# Side-chain replacements in a nanobody against a TrmB family regulator

The target is a TrmB family transcriptional regulator from Thermoplasmata, possibly a single domain of it. The site is largely helical, with hydrophobic side chains set among polar and charged ones. All structures and binding outcomes here are computed predictions, with no measured affinities behind them.

Target sequence: MKYVPVEDDIKCSDIFHYLLDLNELDMKVYRHLSTDTKRADEIAEKIGKDRSTIHRSLQKLISCGLCKRERHLLDGGGHYYVYTAVPPEIVKKMVKSCIDSWYENMNDALKHFDDEFFSEK

Starting nanobody: QVQLQESGGGLVQPGGSLRLSCAASGRTFRIIAGSWFRQAPGKEREFVATAWGNGAFTFYADSVQGRFTVSRDNAKNTVYLQMNSLKPEDTAVYYCAIKNFTGGGLAKTYWGQGTQVTVSS

Here is the predicted structure of the unmutated complex.
């Protein structure tokens, strides 16, 4: 069966990989947050990876502005974290900024083209 | 290749201020994002702050929101972290992480070696 391309729904993953340095695991972790708030242990169980691996991926996603972490205090003095996807409007602005930076880097490379090719005299 | 030079760490009293700097050198392209992470002894590394684009988008960990300000000087390829109202809990090695494009157009993350911040009375 062929239908209108599912790939149109996936092409944002290429943007995340190329512009944000996110790998396949990072994207999988992010998708698990798109529907609801989760603890790292829940994500680790669903994906089948250890907690430290998921923690590193979550910290990466947080630094890219794709998710947020909330600290919840326990009555006994401990705490735990829950992770929530950042609203799509904010993510789109972040991605637009990355696209603009990519474009500026390409233009900057063109600016140096003359310096590299024609400055030998 | 991109080389990172971190500076500005040190010993400070509670309530004091420090400004961290992270200068990128080598092949100069525009920085996509400048981030700060920290790691206290015996703890996992945690996200502190990120500045995306020309600093238009900034994100902070809950623990530093309102006290820390991340910024960039694009002319100097430098990312800053202004740390005010410092607490003993802020004691950690602070790491700079810079995302930049490689020659292949892919984003890569470069890490500094870290600078110690100690807050004690």
């Amino acid at each position: 069966m062929k239908y209108v391309p599912v790939e149109d729904d996936i092409k944002c993953s290429d943007i995340f990989h190329y512009l944000l340095d996110l790998n396949e695991l990072d994207m999988k972790v992010y998708r698990h947050l798109s529907t609801d708030t989760k603890r790292a242990d829940e994500i680790a169980e669903k994906i089948g990876k250890d907690r430290s691996t998921i923690h590193r991926s979550l910290q990466k996603l947080i630094s890219c502005g794709l998710c947020k972490r909330e600290r919840h205090l326990l009555d006994g003095g401990g705490h735990y974290y829950v992770y929530t996807a950042v609203p799509p409007e904010i993510v789109k602005k972040m991605v637009k900024s990355c696209i603009d930076s990519w474009y500026e880097n390409m233009n900057d490379a063109l600016k140096h083209f003359d310096d590299e090719f024609f400055s030998e005299k | 290749q991109v080389q990172l030079q971190e500076s500005g760490g040190g010993l400070v009293q509670p309530g004091g201020s420090l400004r961290l700097s992270c200068a990128a050198s080598g092949r100069t392209f525009r920085i996509i994002a400048g981030s700060w992470f920290r790691q206290a002894p015996g703890k996992e590394r945690e996200f502190v702050a990120t500045a995306w684009g020309n600093g238009a988008f900034t994100f902070y960990a809950d623990s530093v929101q309102g006290r820390f300000t991340v910024s960039r000087d694009n002319a100097k390829n430098t990312v800053y972290l202004q740390m005010n109202s410092l607490k003993p809990e802020d004691t950690a090695v602070y790491y700079c992480a810079i995302k930049n494009f490689t020659g292949g157009g892919l984003a890569k993350t470069y890490w500094g070696q870290g600078t110690q911040v100690t807050v004690s009375s």

Residues are numbered sequentially along each chain, without an antibody numbering scheme. Each candidate is made from, and compared with, the best design so far, called the template.

## Candidate 1: I32V+F57I+N100S

With I32V+F57I+N100S, the binder is predicted to underperform the template. In CDR2, Phe57 originally rests against target Lys93, Met94 and Ser97. Ile32 in CDR1 grazes target Leu19, Cys98 and Ser101, while Asn100 in CDR3 brushes target Asn105. All three side chains shrink, but the candidate has no reliable docked structure, and their effects cannot be separated here.

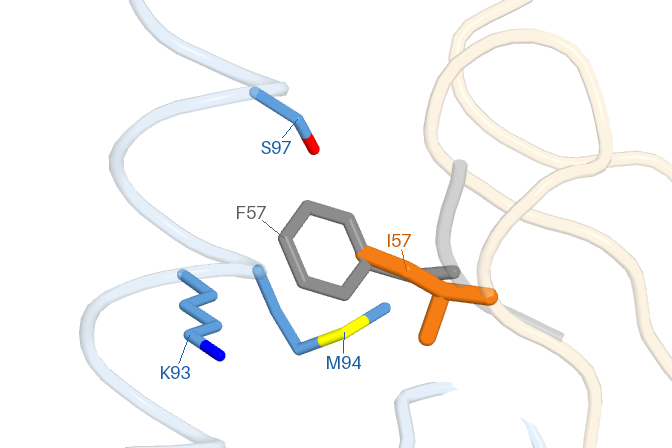
F57I beside target Lys93, Met94 and Ser97, with the old side chain gray, the new one orange and target residues blue. Here and below, any dashes link polar atoms that lie close in one sampled model; the text follows the consensus of the predictions, so the two can differ.

## Candidate 2: F57I

Alone, F57I is predicted to reduce affinity. Isoleucine remains hydrophobic but substitutes a branched chain for the flat ring, and it may fit poorly against the target helix bearing Met94. The new contacts are uncertain, so this remains an inference.

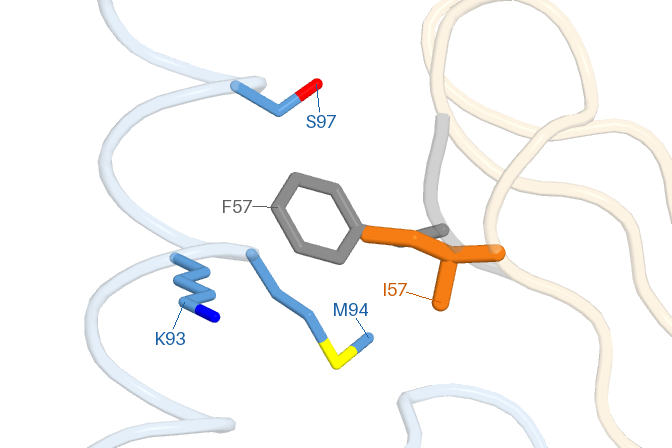
F57I with target Lys93, Met94 and Ser97.

## Candidate 3: G55D

Once G55D is in the sequence, predicted affinity is about unchanged. Neither glycine nor aspartate at this CDR2 position touches the target consistently, so the added charge seems to have no partner. The replacement is not kept.

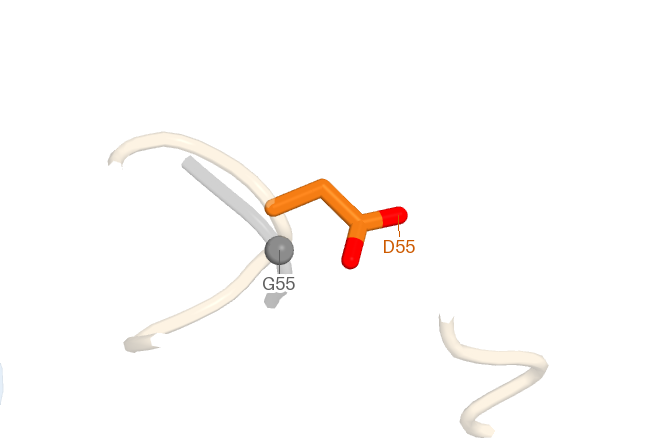
G55D, with no target residue near enough to draw.

## Candidate 4: L106P

Introduced into the template, L106P produces no net change in predicted binding. Proline lies against target Tyr18, as leucine did. Elsewhere in CDR3, the Gly104 backbone gains a hydrogen bond to that tyrosine, while Phe101 loses contact with target Asn105. These changes may offset each other, and the template stands.

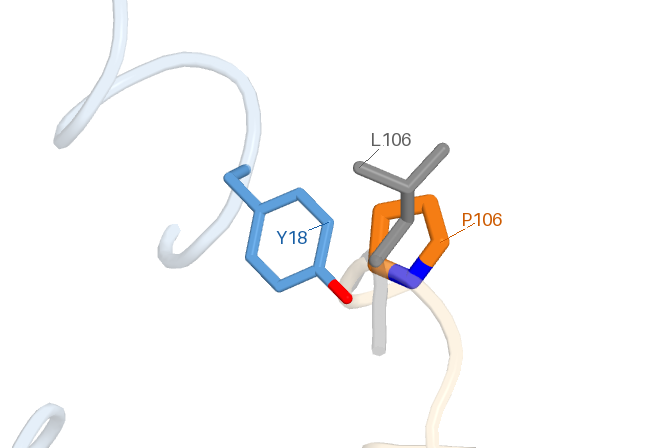
L106P beside target Tyr18.

## Candidate 5: W52Y+A107R+K108R

Predicted binding after W52Y+A107R+K108R is weaker. In the template, CDR2's Trp52 contacts target Leu20, Cys64 and Cys98. CDR3's Ala107 touches target Leu19 and forms a backbone-to-backbone hydrogen bond with Tyr18, while binder Lys108 only skims target Asp21. A long, charged arginine at 107 could disturb that close approach, although no dependable model confirms it.

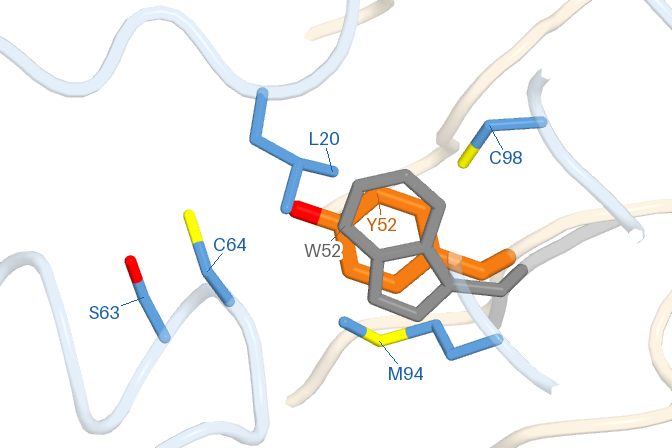
W52Y among target Leu20, Cys64, Met94 and Cys98.

## Candidate 6: I32V

With I32V alone, the binder is expected to underperform the template. Valine is one methylene smaller than isoleucine, which makes only light contact with target Leu19, Cys98 and Ser101. Those contacts hardly explain the loss, and the variant's placement is uncertain. Isoleucine may also help support the binder's loops.

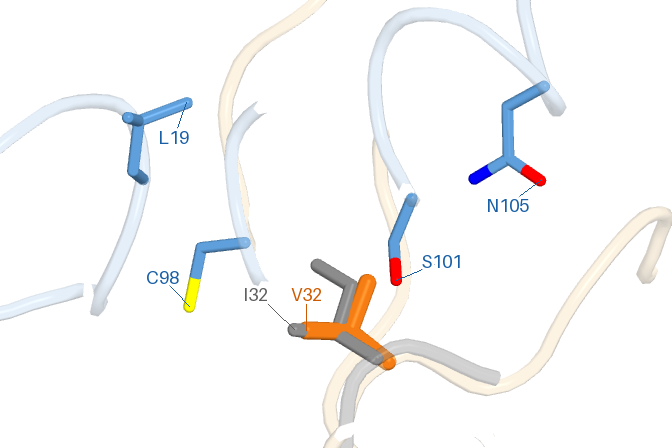
I32V near target Leu19, Cys98, Ser101 and Asn105.

## Candidate 7: I32H+K99F+F101R

The I32H+K99F+F101R variant is predicted to reduce affinity sharply. Binder Phe101 normally nestles against target Leu19, Ser101, Trp102 and Asn105, and arginine would bring charge into this partly hydrophobic patch. Histidine also makes position 32 more polar, while a ring replaces CDR3's Lys99, which skims target Leu20 and Cys64. No trustworthy complex emerges, and any of the three could contribute.

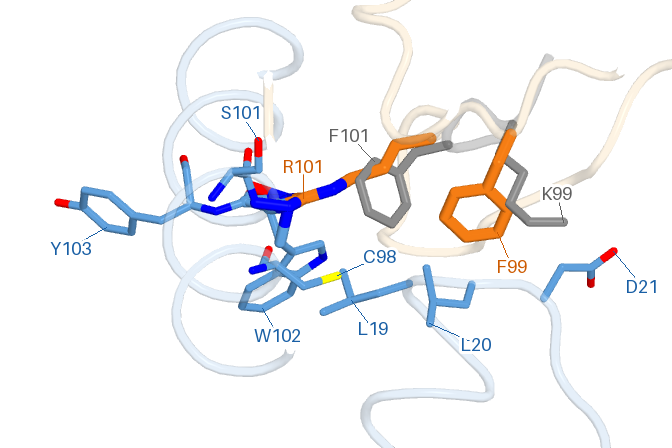
F101R and K99F near target Leu19, Leu20, Cys98 and Trp102.

## Candidate 8: T50Y

Once T50Y is in the sequence, predicted affinity is much lower. Thr50 in CDR2 hydrogen-bonds to the backbone of target Ser63. Tyrosine also has a hydroxyl, but carries it at the far end of a bulky ring. It probably both loses the bond and crowds the interface, though its position is unresolved.

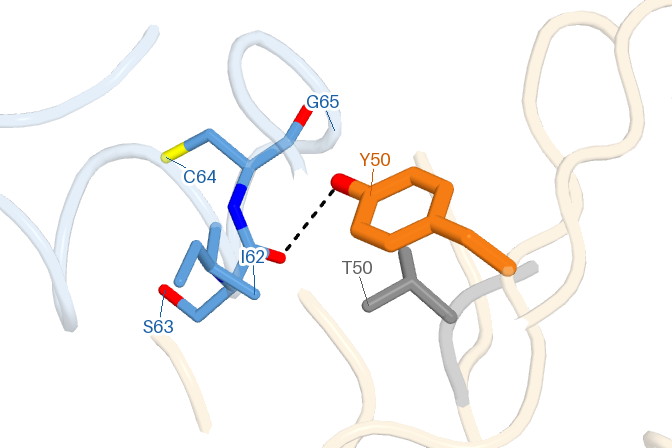
T50Y beside target Ile62, Ser63, Cys64 and Gly65.

## Candidate 9: R27K+G53A+F57N

Introduced together, R27K+G53A+F57N produce no net change in predicted binding, and the template stays. CDR1 position 27 has no lasting target contact with either side chain. In CDR2, Ala53 lacks glycine's light contact with target Ser97 and Ser101, and Asn57 gives up the ring's packing on Lys93, Met94 and Ser97.

The contacts do not explain this tolerance. The ring is evidently dispensable in this combination, so the F57I loss may reflect isoleucine's particular shape.

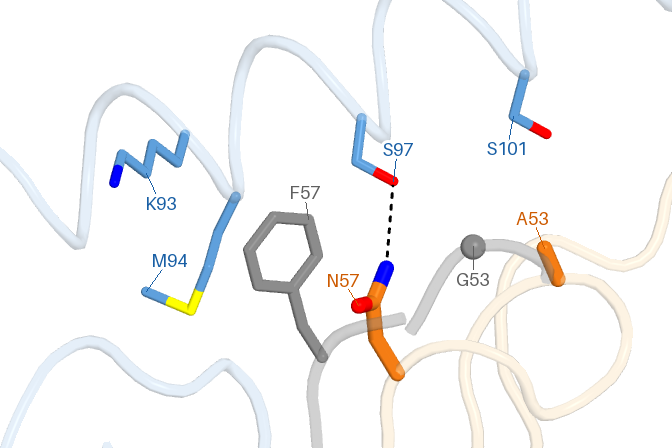
F57N and G53A near target Lys93, Met94, Ser97 and Ser101.

## Candidate 10: F57T+F59V+F101H

Modelled binding after F57T+F59V+F101H is weaker. Three phenylalanines go at once, including CDR2's Phe59, which covers target Gly65 and Met94. Threonine and valine offer less surface, and histidine presents a more polar ring to target Leu19 and Trp102. Reduced hydrophobic packing is a plausible cause, but the docking is too uncertain to locate it.

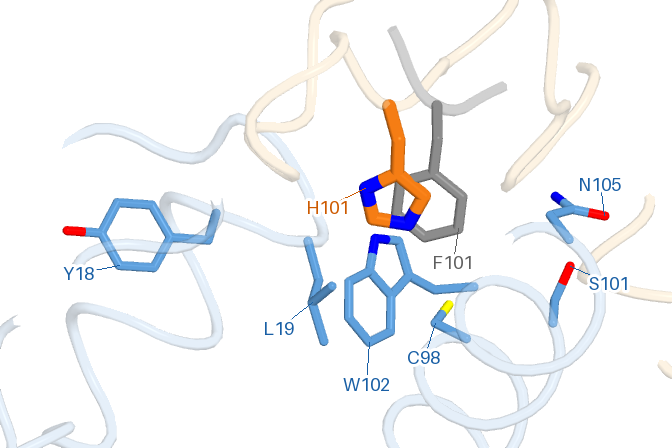
F101H near target Tyr18, Leu19, Trp102 and Asn105.

## Candidate 11: N100D+F101L+A107Y

With N100D+F101L+A107Y, the binder is predicted to fall far below the template. In CDR3, aspartate adds charge near target Asn105, leucine removes the ring beside target Trp102, and tyrosine adds bulk where alanine meets target Tyr18 and Leu19. The loop may no longer seat properly, though no convincing arrangement is available to inspect.

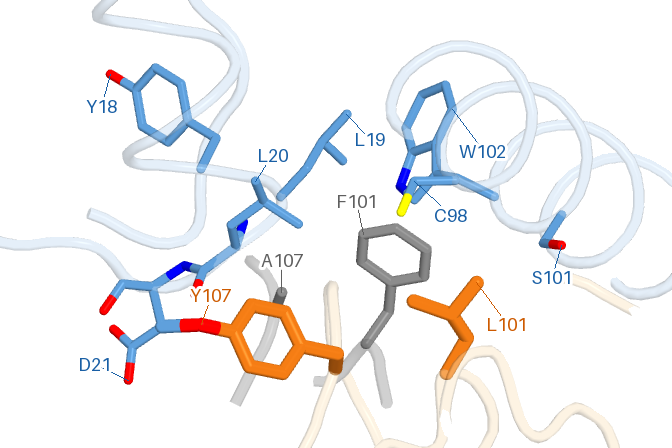
A107Y and F101L near target Tyr18, Leu19, Asp21 and Trp102.

## Candidate 12: T50I+F101E+L106I

The T50I+F101E+L106I variant is expected to lower affinity greatly. Ile50 lacks the hydroxyl that bonds to target Ser63, Glu101 would place a carboxylate by target Leu19 and Trp102, and Ile106 reshapes the side chain facing target Tyr18. The first two look chemically costly, but neither is isolated and the complex remains poorly defined.

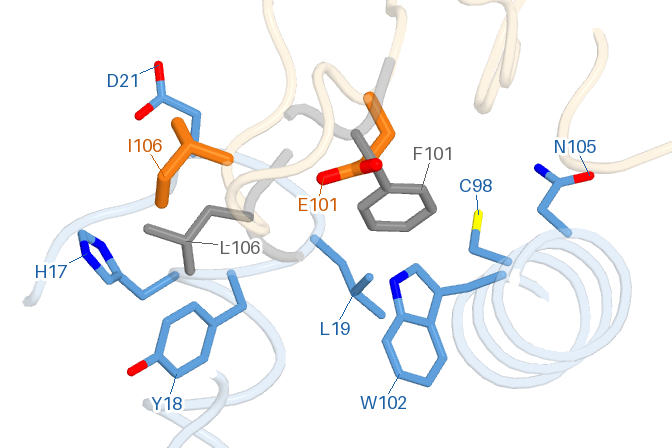
F101E and L106I near target Tyr18, Leu19, Trp102 and Asn105.

## Candidate 13: F29E+I32F+K99T

Once F29E+I32F+K99T are in the sequence, computed affinity is lower. Glutamate replaces the CDR1 ring resting on target Asn105, phenylalanine enlarges position 32 near target Cys98, and threonine shortens position 99 near target Leu20. Lost packing or crowding could be responsible, and without a settled structure the cause stays open.

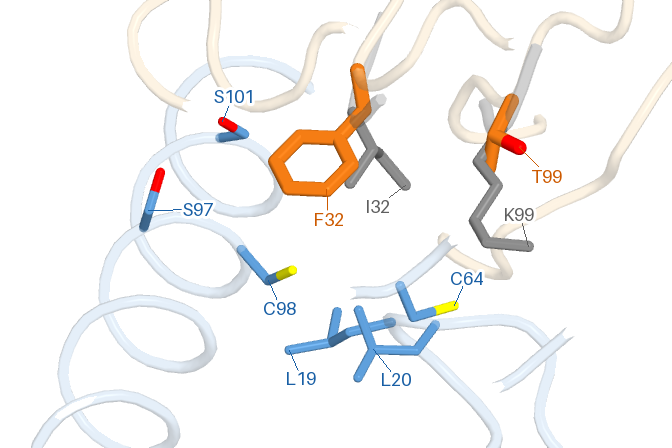
I32F and K99T near target Leu19, Leu20, Cys64 and Cys98.

## Candidate 14: W52I+N54R+L106P

Introduced into the template, W52I+N54R+L106P produce a large gain in predicted binding. Ile52 keeps tryptophan's contact with target Cys64 and exchanges Leu20 and Cys98 for Met94. In the same loop, Asn54 had no stable partner, whereas Arg54 reaches target Glu104 to form a salt bridge. Pro106 still lies against target Tyr18.

The surrounding residues adjust. The binder's Gly53 backbone bonds to target Ser97, and Lys99 packs against target Cys64. Binder Phe101 gains target Tyr18 while losing Asn105.

Since L106P alone was neutral, the CDR2 pair is the likelier source of the gain, perhaps through a closer fit and complementary charge. Neither is tested alone. All three replacements enter the new template.

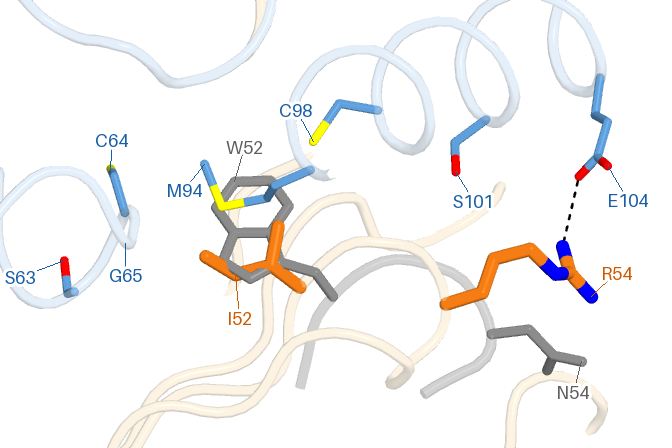
W52I and N54R with target Cys64, Met94, Cys98 and Glu104.

## Candidate 15: G55D

Predicted binding after G55D is stronger on this template. Where glycine made no consistent contact, Asp55 packs against target Ser97 and forms a backbone hydrogen bond with it, despite lying near the like charge of target Asp100. Backbone bonding to Ser97 also passes from binder Gly53 to Arg54. Framework Glu44 gains a salt bridge with target Arg51, while binder Phe59 loses target Met94.

The same replacement was neutral earlier, which suggests that the remodelled CDR2 now places position 55 within reach of the helix. It is kept.

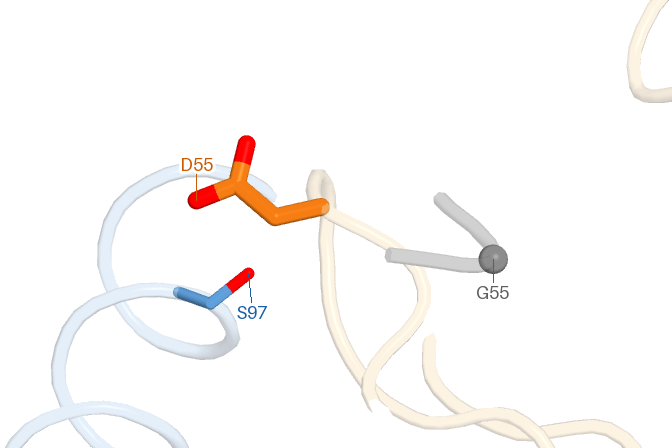
G55D beside target Ser97, with the old binder superimposed on the new pose.

## The resulting design

The best design carries W52I+N54R+G55D+L106P. It is predicted to bind far better than the starting nanobody, and its interface is modelled with confidence.

Final sequence: QVQLQESGGGLVQPGGSLRLSCAASGRTFRIIAGSWFRQAPGKEREFVATAIGRDAFTFYADSVQGRFTVSRDNAKNTVYLQMNSLKPEDTAVYYCAIKNFTGGGPAKTYWGQGTQVTVSS

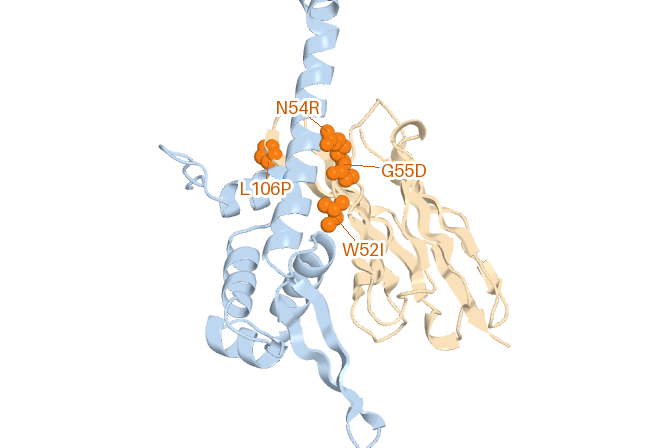
The final complex, with the target pale blue, the binder pale orange and side chains that differ from the start as orange spheres.

## What this target wants from a binder

The predictions favor a CDR2 fitted closely to the target. Binder Thr50 supplies a small hydroxyl-bearing side chain for the target's Ser63 backbone, and Ile52 provides hydrophobic contact with Cys64 and Met94. Binder Arg54 pairs with target Asp100 and Glu104, and in that setting Asp55 helps engage target Ser97.

In CDR3, the models favor keeping aromatic Phe101 against target Leu19 and Trp102, and small Ala107 beside target Tyr18, although both were replaced only in combinations. Position 106 accepts leucine or proline. Unchanged residues complete the interface: framework Phe37 and Phe47 pack around target Ser63, while binder Arg30 and Glu44 meet opposite charges.

The clearest replacements to avoid are tyrosine at binder position 50, valine at 32 and isoleucine at 57. Charge at 101 and bulk at 107 also appear unfavorable, on less direct evidence. A neutral replacement can be worth revisiting once its neighbors have changed.